# Mutations in a nanobody designed against GpW

Target, GpW protein from Caulobacterales: MTEAELNAGIDALTAAIASGELKVSYAGRTVEYRSIDELIRARDVLRGDLGRLSSNGVQRSRIIKTTVLM

Starting nanobody, numbered sequentially along the chain: QVQLVESGGGSVQAGGSLRLSCAASGSISSLDFVGWFRQAPGKEREGVAALIVRYDDTYYADSVKGRFTVSLDNAKNTVYLQMNSLKPEDTALYYCAAVARGGRGLFKAENYDYWGQGTQVTVSA

Structure prediction before any mutation:
């Protein structure tokens, strides 16, 4: 995903968490999530991907986070 | 049962700051959401800011983004609303509210089970 697509996905997931909507569309896809926890986890994945673009693909903090987020 | 008590309201000139406190009788760490709502005279109650407690994840209404900040102090069992760059349109009765378990929609007042009595904020031009 491009940086623009990652940012749009992060924004869409953030809005869904706030609104309580579990059906989210970004990057030409629609995904139905089971819970707020799953929405937060999906957003964390996209934030990690965005960080990898900035740090030339080094991924550290995302993998070390708690199992609840996985 | 959780009891919520707001404090810190008052009068301030436009451009000023206030910090509201929401003290809980039970452990805040056991709540799913804490939200700040406000109601101006003649208006509907509206969500201003919210915290998903487990993730320390904060959310703001567009009208207050960049000016208001929610924070949690676990040691004092208190949630704060820092309000900076206050405007006359921020004048309202401010409420702290909470969901213990299972809510969705952070700014939907009907989803909140526990409410404080409210604290008045008045911003003069």
């Amino acid at each position: 995903m491009t940086e623009a697509e990652l940012n749009a996905g992060i924004d869409a997931l953030t809005a869904a968490i706030a609104s309580g909507e579990l059906k989210v569309s970004y990057a030409g896809r629609t995904v139905e999530y089971r819970s707020i926890d799953e929405l937060i986890r999906a957003r964390d994945v996209l934030r990690g991907d965005l960080g990898r673009l900035s740090s030339n693909g080094v991924q550290r903090s995302r993998i070390i986070k708690t199992t609840v987020l996985m | 049962q959780v009891q919520l008590v707001e404090s810190g309201g008052g009068s301030v000139q436009a451009g000023g700051s206030l910090r509201l406190s929401c003290a809980a009788s039970g452990s805040i760490s056991s709540l799913d959401f804490v939200g700040w709502f406000r109601q101006a005279p003649g208006k509907e109650r509206e969500g201003v800011a919210a915290l998903i407690v487990r993730y320390d994840d904060t959310y703001y209404a567009d009208s207050v983004k960049g000016r208001f900040t929610v924070s949690l102090d676990n040691a004092k069992n208190t949630v704060y609303l820092q309000m900076n760059s206050l405007k006359p349109e921020d004048t309202a009765l401010y409420y702290c509210a909470a969901v213990a378990r299972g809510g969705r929609g952070l700014f939907k007042a009907e989803n909140y089970d526990y409410w404080g009595q409210g604290t008045q904020v008045t911003v003069s031009a």

All structures and binding outcomes described here come from computation rather than experiment.

Round 1. The model says that Y59W, G103A and G105R together greatly weaken the interface. In the parent, CDR2 residue Tyr59 packs against target Thr14 and Ile17 and hydrogen-bonds to target Arg43. In CDR3, Gly103 makes no steady contact and Gly105 only grazes the target. The variant has no reliable pose, and any of the enlarged side chains could be responsible. The starting design remains the parent.

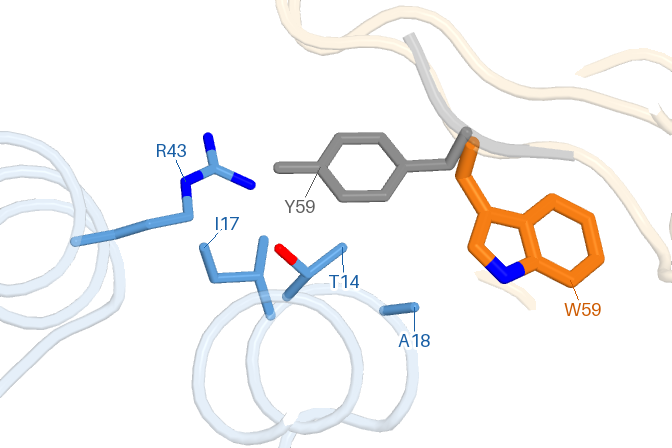
Y59W on the parent's pose, with the old side chain in gray, the new one in orange, and target Thr14, Ile17, Ala18 and Arg43 in blue. Throughout, dashed lines are the polar contacts of just the one model drawn; some don't hold up in repeat predictions, and the text doesn't count them.

Round 2. The R104N change is predicted to be roughly neutral for binding. Arg104 in CDR3 packs against target Leu22 and hydrogen-bonds to the backbone of Gly20. Asn104 keeps Leu22, adds Ser35 and bonds to the backbone of Ile36 instead, while binder Leu106 and Phe107 gain contacts with target Ile36 and Ala18, respectively. A shorter polar residue apparently finds an equivalent arrangement, and the parent is kept.

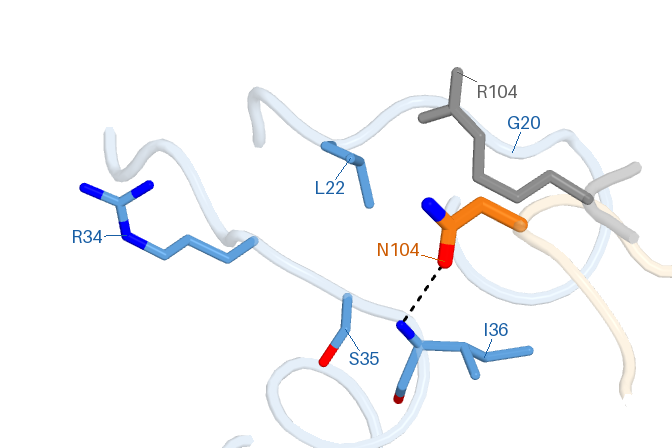
R104N with target Gly20, Leu22, Ser35 and Ile36.

Round 3. If Y59W is made alone, the binder is predicted to bind much worse. The model no longer places it with confidence, so this mutation is enough to reproduce the outcome of round 1. The larger indole ring may not fit against the helix carrying target Thr14 and Ile17.

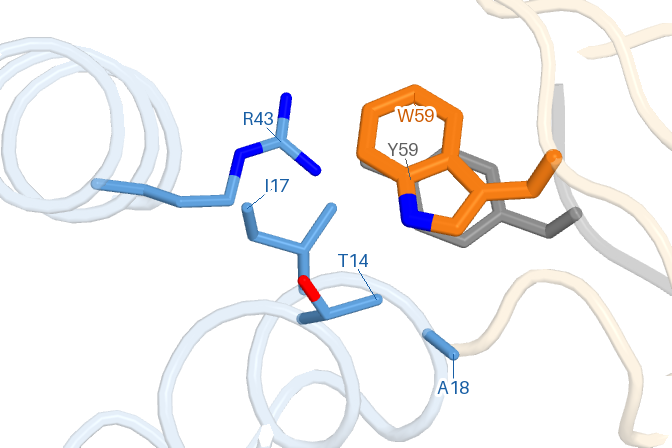
Y59W with target Thr14, Ile17, Ala18 and Arg43.

Round 4. Following R54M, the modelled complex shows severely impaired binding. Arg54 in CDR2 forms a salt bridge with target Asp37, whereas the methionine variant has no dependable pose. Methionine is long and flexible but uncharged, which suggests that positive charge matters near this aspartate.

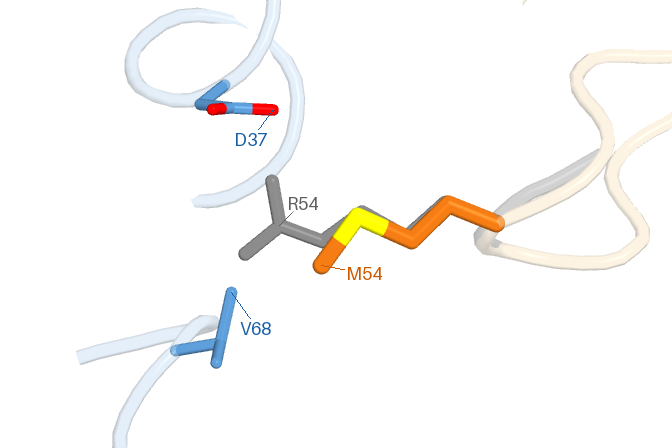
R54M on the parent's pose, with target Asp37 and Val68.

Round 5. With Y59A, G103M and L106P, the binder is expected to bind far less tightly. Leu106 in CDR3 packs against target Ile17 and Ala18 and makes a backbone-to-backbone hydrogen bond with Ala18. Proline lacks an amide hydrogen and constrains the loop, while alanine removes most of the packing surface at position 59. No reliable pose remains, and the effects cannot be separated.

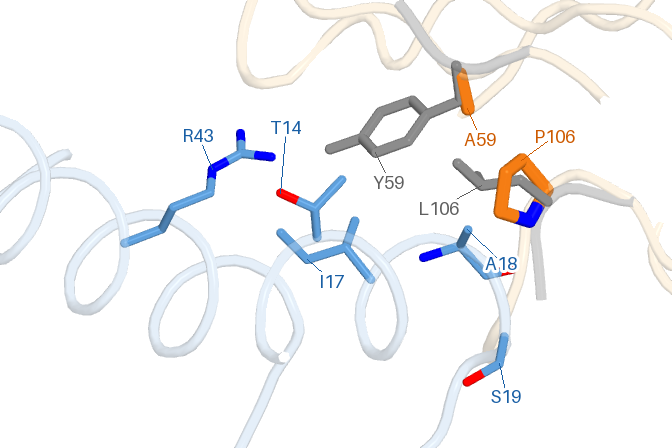
Y59A and L106P on the parent's pose, with target Thr14, Ile17, Ala18 and Arg43.

Round 6. The model says that R104I greatly weakens the interface. Isoleucine could in principle pack against target Leu22, but its side chain cannot hydrogen-bond to the target backbone as arginine and asparagine do. That loss, or the stiffness of a β-branched residue in a glycine-rich loop, may explain why the pose becomes uncertain.

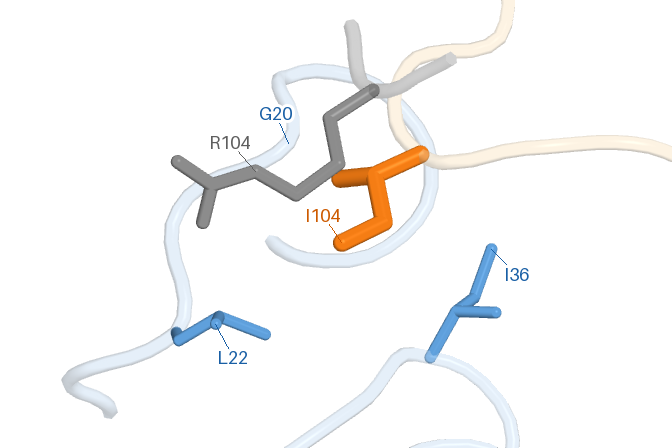
R104I with target Gly20, Leu22 and Ile36.

Round 7. The combined D57T, Y59F and F107L change is predicted to hurt binding badly. It removes both the salt bridge from binder Asp57 to target Arg43 and the Tyr59 hydroxyl that bonds to the same arginine. Phe107 only brushes target Ala18 in the parent. Lost pairing with Arg43 is a plausible cause, but no mutation is isolated and the variant has no trustworthy pose.

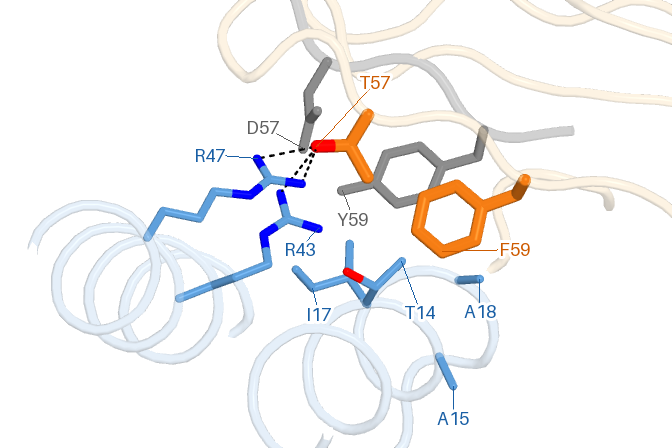
D57T and Y59F with target Thr14, Ile17, Arg43 and Arg47.

Round 8. If D57N is made, the binder is predicted to bind much worse. Asparagine nearly matches aspartate in size and shape but cannot form the salt bridge with target Arg43. The loss of a well-defined pose after so small a change points to the negative charge as what matters here.

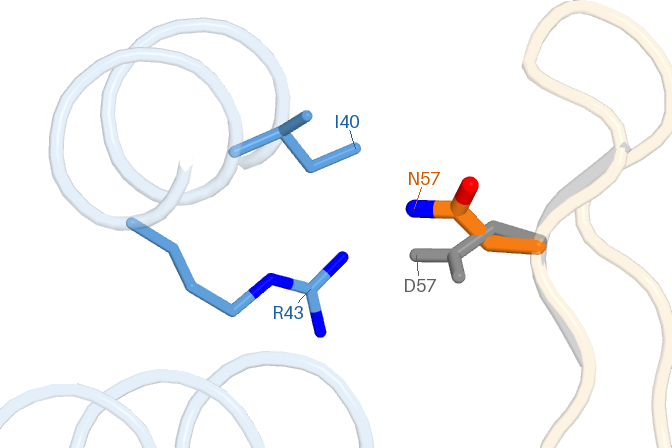
D57N on the parent's pose, with target Ile40 and Arg43.

Round 9. Following R54K and R104Q, the modelled complex shows severely impaired binding. Lysine keeps the positive charge facing target Asp37, and glutamine could still offer a hydrogen bond near target Gly20. Both look conservative, yet the binder cannot be placed reliably, and the parent's contacts do not explain why.

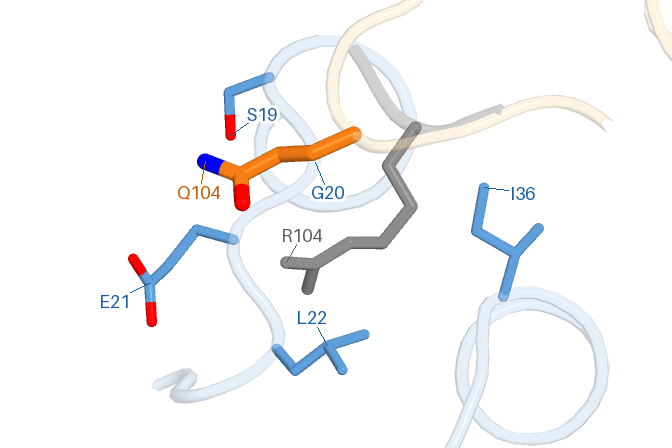
R104Q on the parent's pose, with target Gly20, Leu22 and Ile36.

Round 10. With F33I, I52E and R54D, the binder is expected to bind far less tightly. Phe33 in CDR1 packs against target Ile36, and Ile52 in CDR2 lies at the edge of contact with target Ile17, Ile36 and Ile40. The mutations trim the former, put a charge beside those hydrophobic residues and set an aspartate opposite target Asp37. Each could contribute to the absence of a reliable pose.

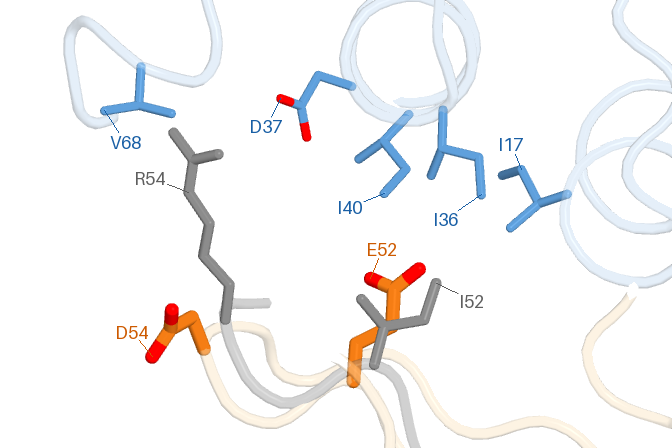
I52E and R54D on the parent's pose, with target Ile17, Ile36, Asp37 and Ile40.

Round 11. The model says that I52V, D57N and Y59W greatly weaken the interface. The pose is again uncertain, as it is with either D57N or Y59W alone. Nothing can therefore be concluded about the smaller valine at position 52.

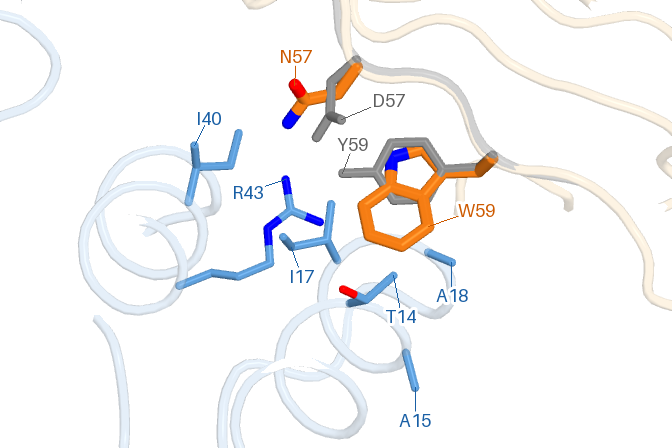
D57N and Y59W on the parent's pose, with target Thr14, Ile17, Ile40 and Arg43.

Round 12. The combined Y55F, R104W and L106M change is predicted to hurt binding badly. Tyr55 in CDR2 packs against target Ile40 and hydrogen-bonds to Asp37, a bond phenylalanine cannot make. Tryptophan adds a rigid ring near target Leu22, and methionine reshapes the surface facing Ile17 and Ala18. With no dependable pose, their shares in the loss are unknown.

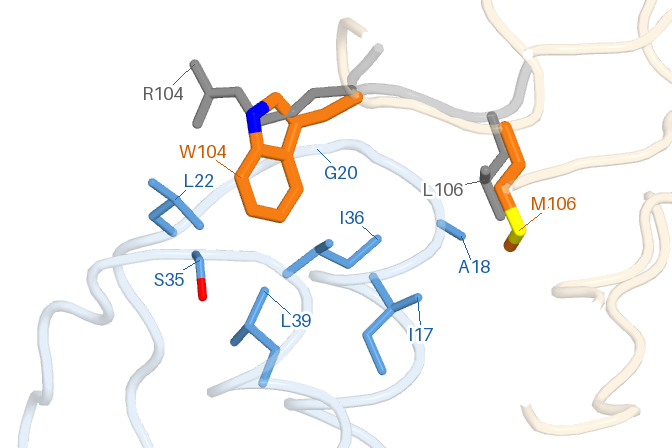
R104W and L106M with target Ile17, Ala18, Gly20 and Leu22.

Round 13. If R54K is made alone, the binder is predicted to bind about equally well. Lys54 only grazes target Asp37, and binder Arg104 gains packing against target Ile36. Set beside R54M, this suggests that a nearby positive charge suffices without a steady salt bridge. It also implicates R104Q, alone or in combination, in round 9. The starting design is still the parent.

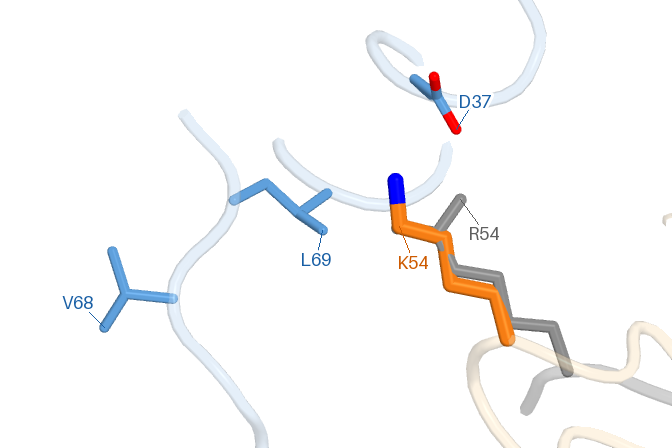
R54K with target Asp37, Val68 and Leu69.

Round 14. Following I52D and L106N, the modelled complex shows severely impaired binding. Both mutations replace an aliphatic side chain near target Ile17 with a short polar one, and no reliable pose is found. The cost of stripping water from polar groups against a hydrophobic surface is a likely reason, though neither mutation is tested alone.

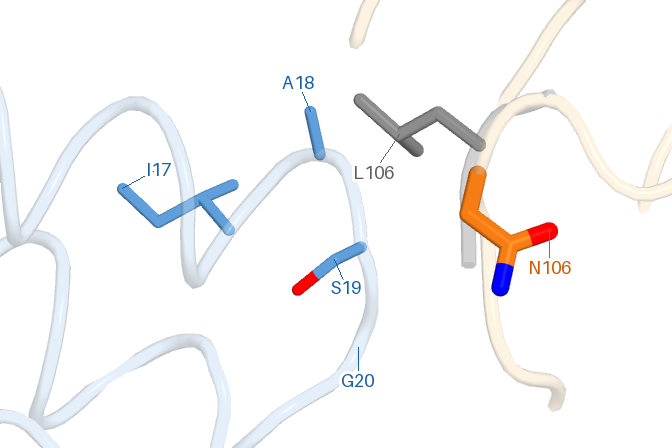
L106N on the parent's pose, with target Ile17, Ala18, Ser19 and Gly20.

Round 15. With Y59L, the binder is expected to bind far more tightly. Leu59 gives up the hydrogen bond to target Arg43, keeps the packing against Thr14 and Ile17, and extends it to Ala18, which binder Leu106 no longer packs against. Elsewhere in CDR2, Ile52 now packs against target Ile40, Tyr55 hydrogen-bonds to Arg41, and Asp57 adds a salt bridge to Arg47. A compact hydrophobic residue seems to let the loop seat more closely, consistent with the poor result for bulky tryptophan. This variant becomes the parent.

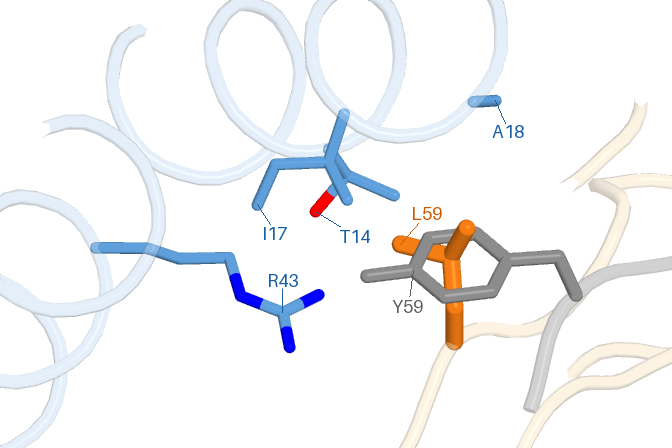
Y59L with target Thr14, Ile17, Ala18 and Arg43.

Round 16. The model says that Y55R and F107L together strengthen the interface. Arg55 still packs against target Ile40 but exchanges the tyrosine's hydrogen bonds to Asp37 and Arg41 for a salt bridge with Asp44. Leu107 retains the packing and backbone hydrogen bond that Phe107 makes with target Ala18 in this parent. The pose shifts: binder Phe33 moves from target Ile36 to Ile40, and hydrogen bonds from binder Thr58 to Arg43 and from Arg104 to Gly20 are lost. The new salt bridge may drive the gain, but it is not isolated. Both mutations are carried forward.

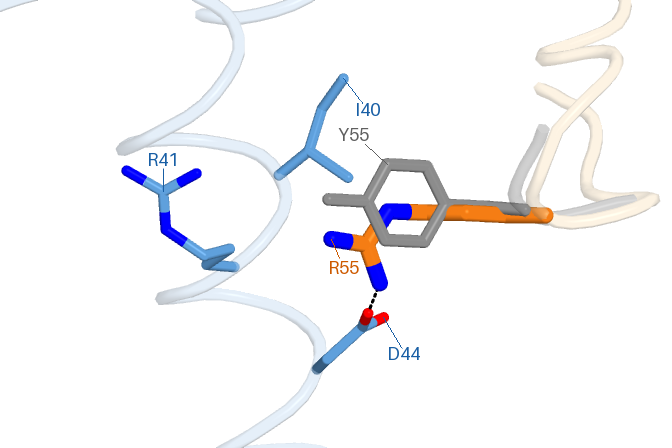
Y55R with target Ile40, Arg41 and Asp44, the old binder laid onto the new pose.

Round 17. The combined T58P, A100R and A109P change is predicted to help binding. Thr58 only brushes target Arg43 and Arg47, and none of the new residues touches the target steadily, so contacts do not explain the gain. The prolines might stiffen CDR2 and CDR3 in suitable conformations. All three mutations pass into the parent.

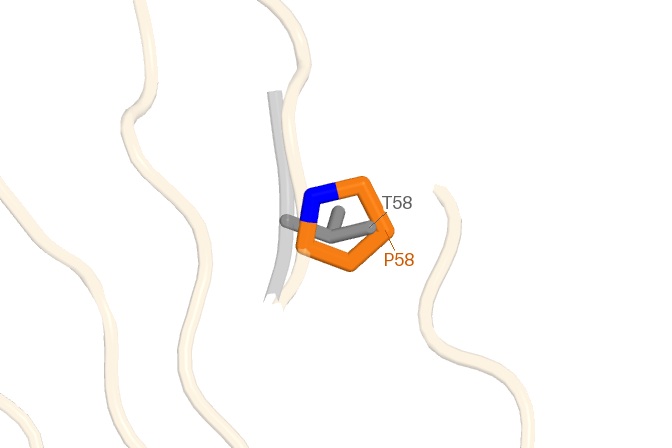
T58P, with no target residue close enough to be drawn.

Round 18. If L106R is made, the binder is predicted to bind much worse. Leu106 in this parent packs against target Ile17 and forms backbone hydrogen bonds with Ile17 and Ala18. Arginine has the same backbone groups, so the loss of a reliable pose probably reflects its long, charged side chain meeting a hydrophobic patch. The mutation is discarded.

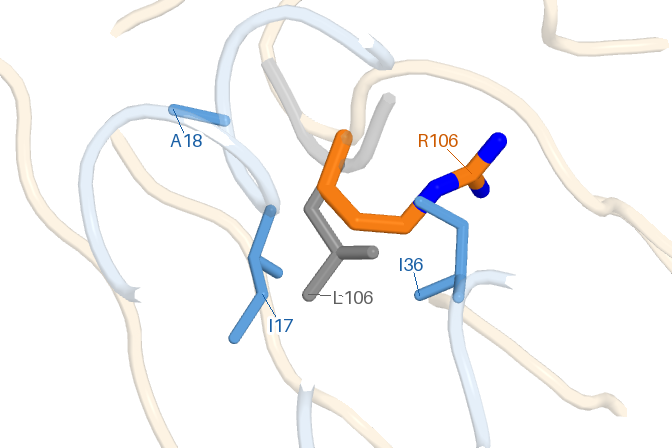
L106R with target Ile17, Ala18 and Ile36.

The best design is that of round 17, carrying Y55R, T58P, Y59L, A100R, F107L and A109P. Its interface is modelled with confidence, and it is predicted to bind far better than the starting nanobody.

Final sequence: QVQLVESGGGSVQAGGSLRLSCAASGSISSLDFVGWFRQAPGKEREGVAALIVRRDDPLYADSVKGRFTVSLDNAKNTVYLQMNSLKPEDTALYYCAAVRRGGRGLLKPENYDYWGQGTQVTVSA

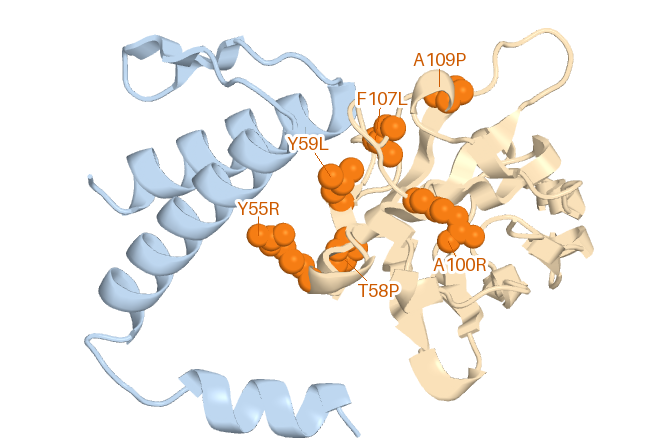
The final complex, with the target in pale blue, the binder in pale orange and the side chains that differ from the start as orange spheres.

Against this target, the predictions favor hydrophobic packing flanked by complementary charges. Target Ile17 and Ala18 suit medium-sized aliphatic residues, most clearly leucine at binder positions 59 and 106. The backbone of Leu106 and Leu107 hydrogen-bonds to the same stretch, where Leu107 also packs against Ala18 and Lys108 rests against target Ser19. On the other helix, target Ile40 is covered by binder Phe33, Ile52 and Arg55. Position 57 calls for a negative charge to pair with target Arg43 and Arg47, despite the nearby like charge of target Asp44, which pairs with Arg55.

The predictions disfavor tryptophan at position 59, loss of charge at 57 and arginine at 106. In the starting pose they also disfavor methionine at 54 and isoleucine at 104, where lysine and asparagine, respectively, are tolerated. Acidic residues at 52 look unsuitable too, although that evidence comes only from combined mutations.